# Mutating a minibinder against a BACON domain-containing protein

The target is a BACON domain-containing protein from Sphingobacteriaceae.

Target sequence: MKKVTRWMALSLAVALIVSVSSCKKDKDSPNGTHKIVYKAEISGGGQISTAIFTNAQGDQTTQTDVNTTTWTSAELTIPESVQVIGFGCSGSGATASSTLKIQIYVDGNLVKENTGTGTILTASTTYSF

Starting binder: SEEEEIERRFERLYRRFMRRMMKRGPEGYDAIQQAMAFYQLFKKKELMKEVLEAFEKFVRENQ

Predicted starting complex, target first:
Amino acid sequence: MKKVTRWMALSLAVALIVSVSSCKKDKDSPNGTHKIVYKAEISGGGQISTAIFTNAQGDQTTQTDVNTTTWTSAELTIPESVQVIGFGCSGSGATASSTLKIQIYVDGNLVKENTGTGTILTASTTYSF
Amino acid sequence: SEEEEIERRFERLYRRFMRRMMKRGPEGYDAIQQAMAFYQLFKKKELMKEVLEAFEKFVRENQ
Repeated sequence: MKKVTRWMALSLAVALIVSVSSCKKDKDSPNGTHKIVYKAEISGGGQISTAIFTNAQGDQTTQTDVNTTTWTSAELTIPESVQVIGFGCSGSGATASSTLKIQIYVDGNLVKENTGTGTILTASTTYSF
Repeated sequence: SEEEEIERRFERLYRRFMRRMMKRGPEGYDAIQQAMAFYQLFKKKELMKEVLEAFEKFVRENQ
């Protein structure tokens, strides 16, 4: 029973990775990169548990045990060949009014934002270039 | 057990939802990312019934 849960998450994450192609114009495309920062903040009490985000290789990174009210990724240099990025966050709120706000910044500009509310906090968003 | 039943319900719902959203292509990406966030929270084994109920609501709202 418990083993099924593990493989299920793994197989679905792989299915999402699609567009980062085998063909390589290479990381050095001088005009083809973006600077990405992901941010999350809980208001009204609680803590962030997990951040899931598209990394510099175009794969999904899962960071567990965050255990803070705020979280910010390193600035990621993501090649133009990555067509879609995603950010998801989960945690717990101290009250029904607790909120989780997430943001994606591309080249210093806020391009996506979303929120969740309650004692069960999740929020996600994706951005297509 | 109740815990085992909650796990089976979450797993079944998650698998069906992810499959449905993947068939939508790019339009399913937001929902897929959200479901993965629910799954990570569910794996903590804390407030599992509440997490399942929240995920069920999310699925209903994102048919």

Every structure and binding outcome described here is computed, not measured.

## Helix 2 and neighbouring helix 1

In round 1, L41H appears to impair predicted binding severely. Binder L41, on helix 2, rests against target S90 and G91, whereas the histidine variant finds no reliable docking position. Glycine leaves backbone exposed for a nonpolar side chain to cover, and a polar ring is probably a poor substitute. The starting binder remains the working design.

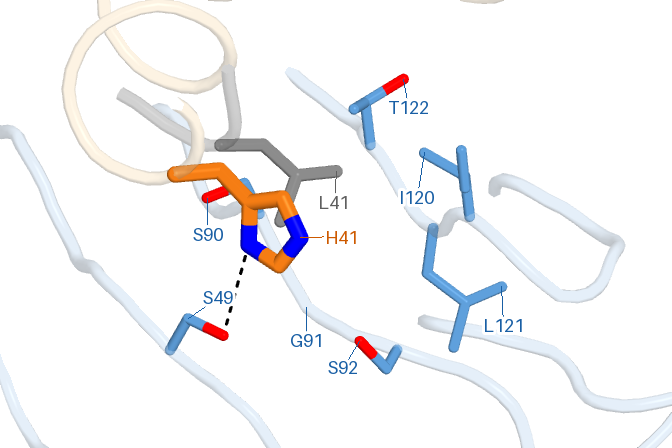
L41H near target S90, G91 and S92, with the old side chain gray, the new one orange and target residues blue. Only one of the repeated predictions is pictured each time, with dashes for its possible hydrogen bonds; the text goes by what most predictions agree on, which may be fewer bonds.

Round 2 is Y39F, and the binder ends up with about the same predicted binding. This helix 2 tyrosine has no consistent target contact. Without the hydroxyl, the ring meets target W7, but the aromatic pairing brings no evident benefit and Y39 stays.

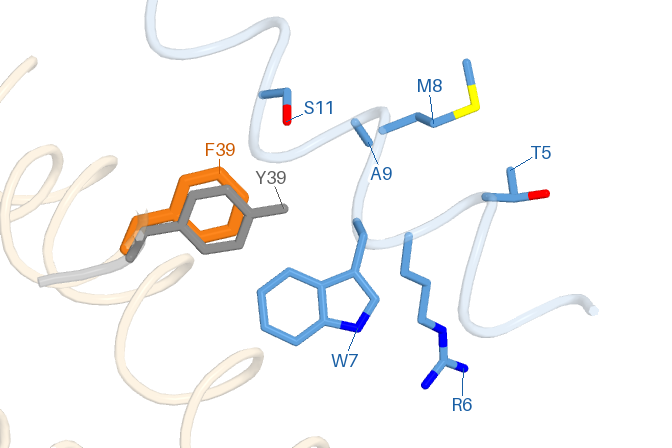
Y39F beside target R6, W7 and M8.

The R8W variant of round 3 is expected to bind no differently. Neither arginine nor tryptophan at this helix 1 position engages the target steadily, so the big ring presumably has nothing to bury itself against. It is not kept.

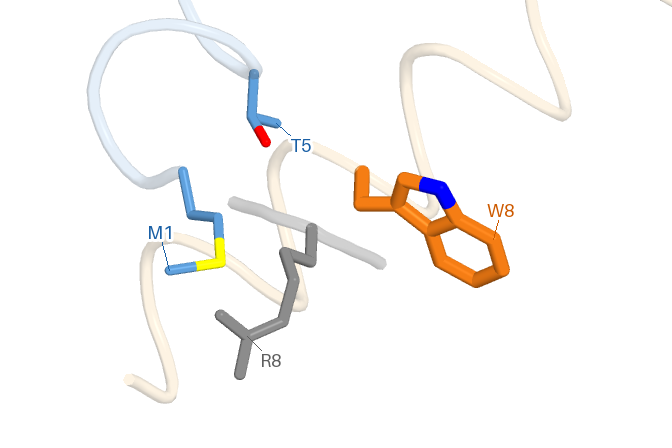
R8W with target M1 and T5.

Round 4 tests E7L, which neither helps nor hurts modelled binding. Also on helix 1, the glutamate only grazes target K2, while leucine lies against target W7. That is a reasonable hydrophobic match, yet the working design keeps E7 for lack of a gain.

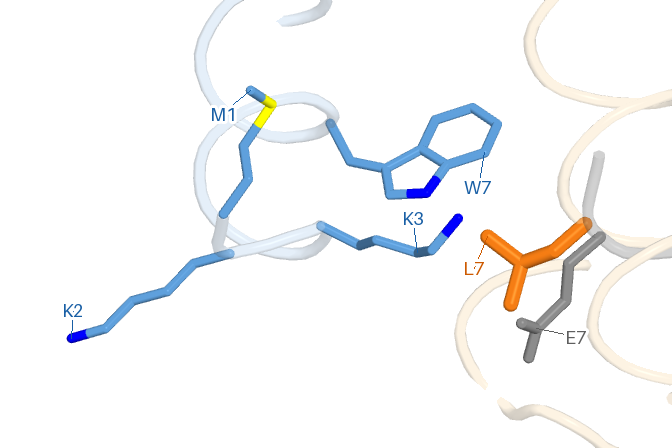
E7L near target K2, K3 and W7.

## Facing target S90 and T122

With A37S in round 5, the binder is predicted to bind much the same. Binder A37, in the middle of helix 2, touches target T122 and hydrogen bonds through its backbone to target S90. Serine keeps the T122 contact but bonds to the target C89 backbone instead, and binder Q33 loses its bond to the target I52 backbone. The changes may simply cancel, and alanine stays.

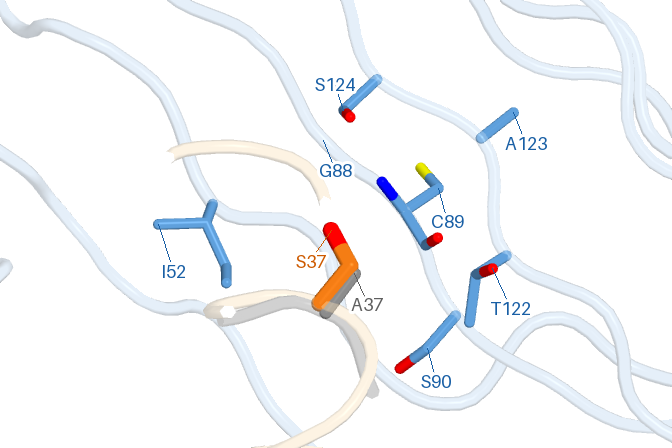
A37S among target C89, S90 and T122.

In round 6, F38Y appears to have no effect on computed binding. Both rings lie against target T122 from helix 2, and the tyrosine hydroxyl adds a hydrogen bond to it. Binder E7 also picks up target W7. A new hydrogen bond often just replaces one to water, which could explain the flat result. F38 is retained.

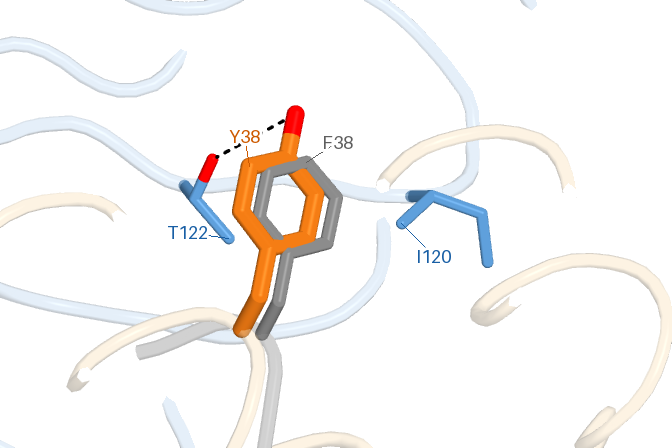
F38Y next to target I120 and T122.

## Around target I120

As for L47I in round 7, predicted binding ends up about where it was. Position 47 sits in the binder loop between helices 2 and 3, and either isomer touches target I120. With isoleucine, binder V51 loses its own I120 contact. The different branching offers no advantage and is dropped.

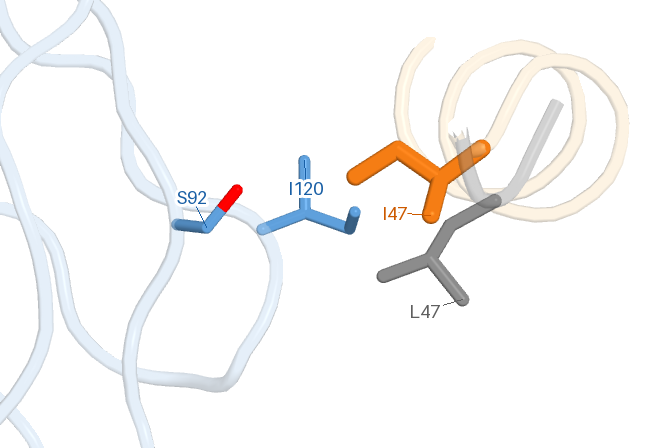
L47I near target S92 and I120.

The round 8 variant, E50M, is predicted to bind far more weakly. Binder E50, on helix 3, leans on target I120, and with methionine the model cannot settle on a bound arrangement. The contacts don't explain this, since methionine ought to suit an isoleucine neighbour. The charge might matter to the binder's own structure, but that is a guess. E50 stays.

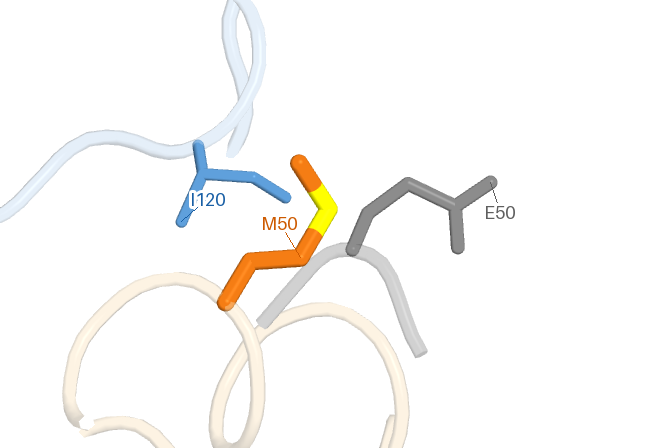
E50M by target I120, with the variant superimposed on the earlier design's pose.

## Along helices 1 and 2

Round 9 tries A37G, which neither helps nor hurts in the prediction. Glycine keeps the backbone bond to target S90 but gives up the T122 contact. Binder Q34 also loses its bond to the target S124 backbone, and binder Q40 its contact with target I52. Taken with A37S, this suggests that several small residues fit here. Alanine is kept.

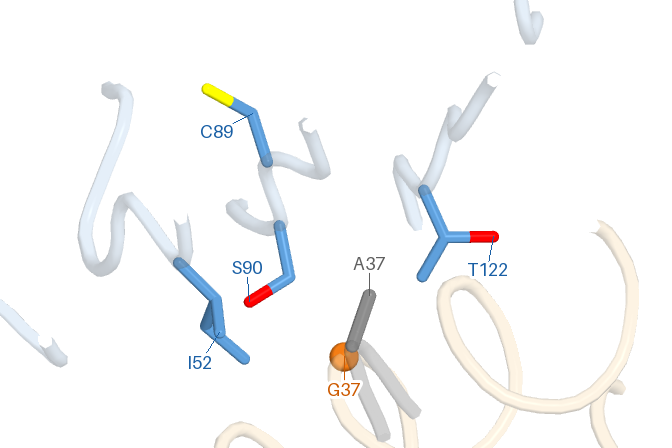
A37G with target I52, S90 and T122.

With R15F in round 10, expected binding stays the same. The helix 1 arginine has no stable partner on the target, while phenylalanine reaches target L10. Like W7, that residue lies in the target's N-terminal stretch, where added hydrophobic contact again goes unrewarded. R15 stays.

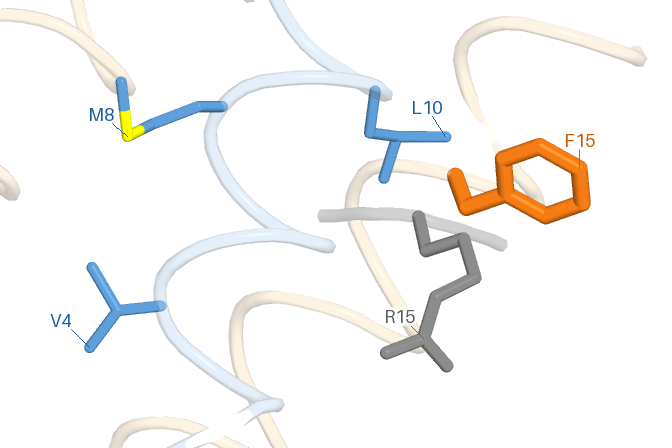
R15F near target V4, M8 and L10.

M18V, in round 11, appears to leave predicted binding unchanged. Neither side chain holds a contact with the target from this helix 1 position, which likely explains why a shorter, branched residue makes no difference. The mutation is not adopted.

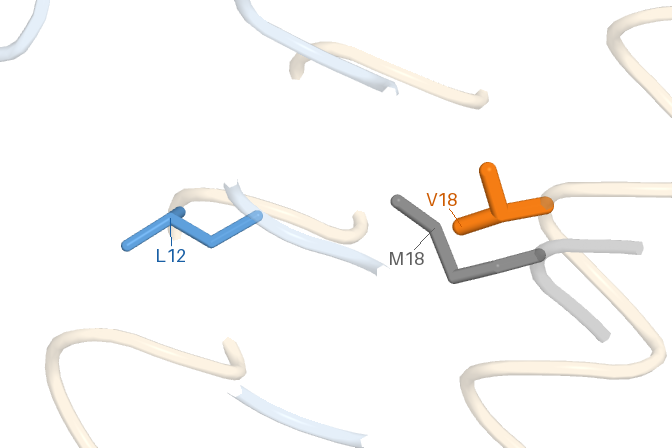
M18V with target L12.

Round 12 is D30Y, and the binder ends up with much worse modelled binding. Binder D30, early in helix 2, hydrogen bonds to both the backbone and side chain of target T126, and through its own backbone to target S124. The tyrosine variant has no dependable bound pose. A bulky ring probably cannot reproduce a short carboxylate's fit against this strand, so D30 remains.

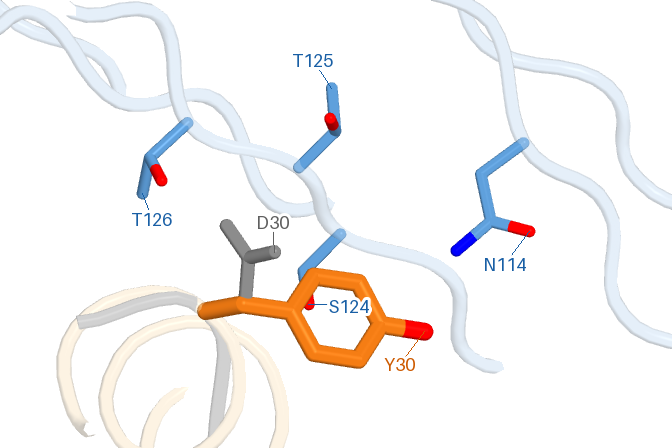
D30Y beside target S124, T125 and T126, with the variant overlaid on the earlier design's pose.

## The loop before helix 3

All told, the L47N variant of round 13 is predicted to bind more strongly. Leucine touches target I120, but asparagine makes no lasting target contact, and the only addition is binder M36 against target Q60. These contacts don't readily account for the gain. Since isoleucine is neutral here, one possibility is that a small polar residue suits the loop's shape and exposure better than either hydrophobe. L47N joins the working design.

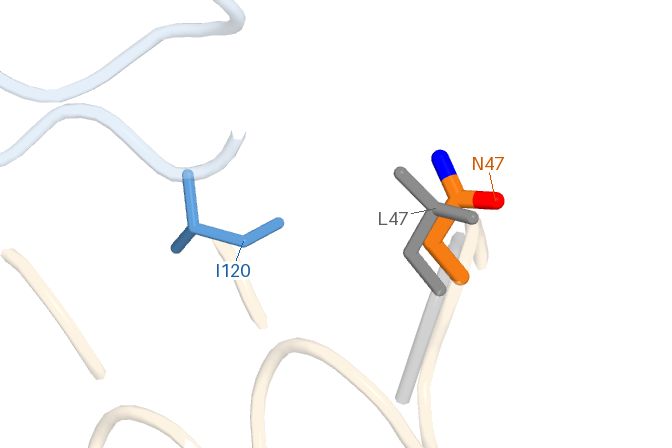
L47N with target I120.

## Helix 2 across the target's strands

Round 14 tests Q33M, which helps predicted binding. Binder Q33 hydrogen bonds to target Q60 and the target I52 backbone, and touches target G86, F87 and S124. Methionine gives up the bonds and the S124 contact, settling against I52, G86 and F87. This patch is largely nonpolar, so a flexible hydrophobe plausibly covers it without the cost of stripping water from an amide.

The neighbours adjust too. Binder K44 bonds to target S49, and the A37 backbone bond to target S90 is present in this model. Meanwhile binder Q34 loses its bond to the target S124 backbone, and binder M36 and L41 leave target Q60 and S90, respectively. Q33M is carried forward, making the working design L47N+Q33M.

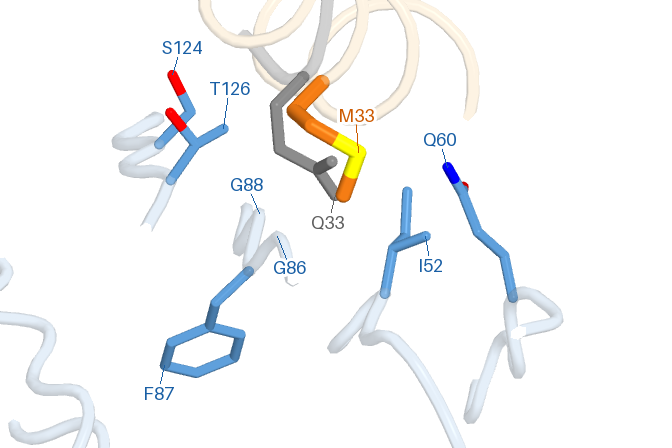
Q33M among target I52, Q60, G86, F87 and S124.

With L41T in round 15, the binder is expected to bind far worse than the working design. Leucine covers target G91, whereas threonine hydrogen bonds to target S90. The binder also loses the A37 and K44 bonds to target S90 and S49, and the Q34 contact with target S124. Histidine and threonine differ in size but are both more polar than leucine, which suggests this spot needs nonpolar cover. L41 stays.

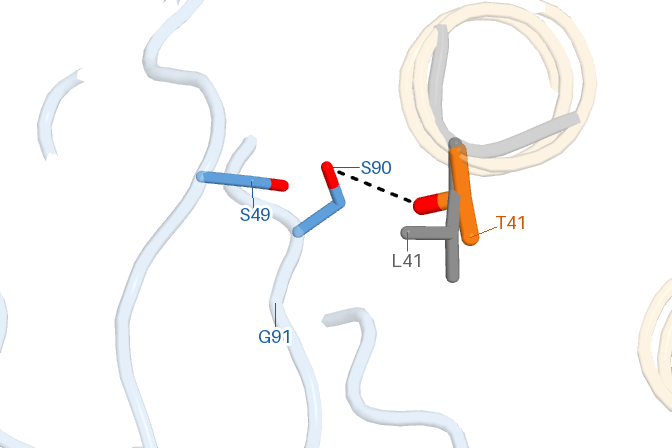
L41T near target S49, S90 and G91, with the previous binder overlaid on the new pose.

In round 16, Y29L appears to make no difference to predicted binding. Both residues lie against target V84 and T126 near the start of helix 2, and binder L41 regains its contact with target S90. An aliphatic side chain seems to serve as well as the ring, and Y29 is retained.

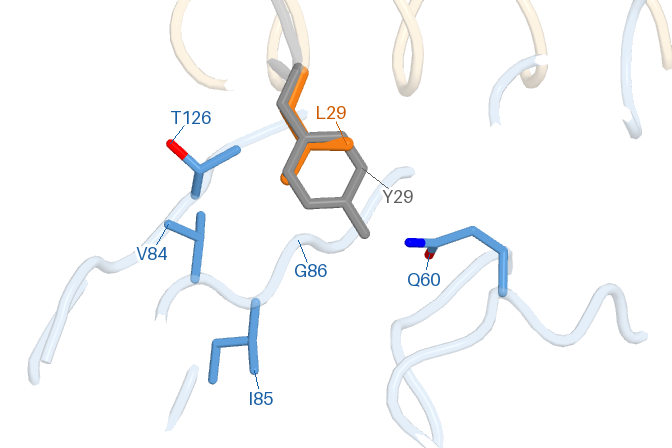
Y29L near target V84 and T126, with the previous binder superimposed on the new pose.

As for P26G in round 17, computed binding ends up about as before. Neither residue makes steady contact with the target from the start of helix 2, and the extra backbone freedom of glycine has no apparent consequence. P26 stays.

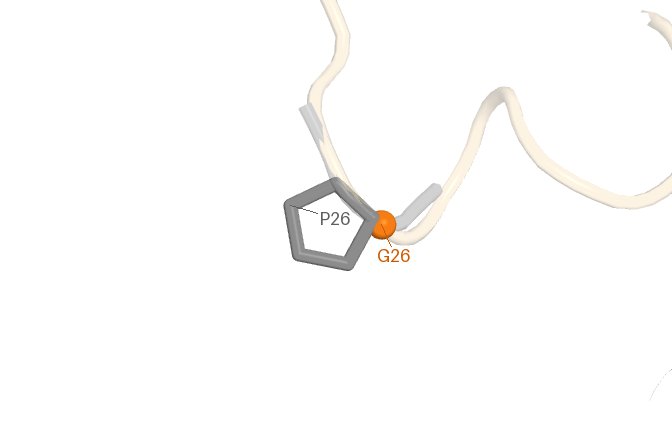
P26G, with no target residue close enough to be drawn.

## What the target wants from a binder

The best design overall is L47N+Q33M, with a confidently modelled interface and far better predicted binding than the starting binder.

Final binder: SEEEEIERRFERLYRRFMRRMMKRGPEGYDAIMQAMAFYQLFKKKENMKEVLEAFEKFVRENQ

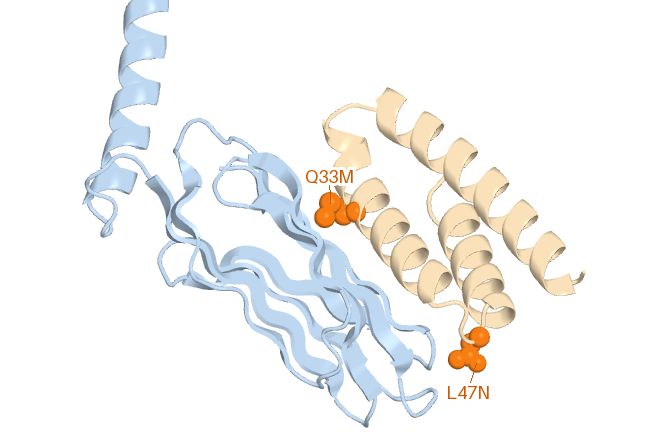
The whole final complex, with the target pale blue, the binder pale orange and the side chains that differ from the start as orange spheres.

The predictions favor a binder that lays helix 2 across the target's strands, with flexible, nonpolar M33 on target I52, G86 and F87, and hydrophobic L41 over target G91. Position 37 accepts small residues near target S90, position 38 takes either tested aromatic against target T122, and position 29 takes tyrosine or leucine against target V84 and T126.

Polar residues complete that face. Binder Q34 bonds to target T122 and S124, and K44 to target S49, though neither is tested by mutation. Binder D30 is favored over tyrosine, and in the final model it keeps its backbone bond to target S124 while resting against T125 and T126. Binder M36 covers target I52, and Q40 lies on target T50 and T62. From helix 3, E50, V51 and A54 surround target I120, while the loop before them does better with asparagine at 47 than with leucine.

The models argue against polar replacements at 41, a bulky ring at 30 and methionine at 50. They also give no reason to chase hydrophobic contacts with the target's N-terminal stretch, since reaching W7 or L10 leaves predicted binding unchanged.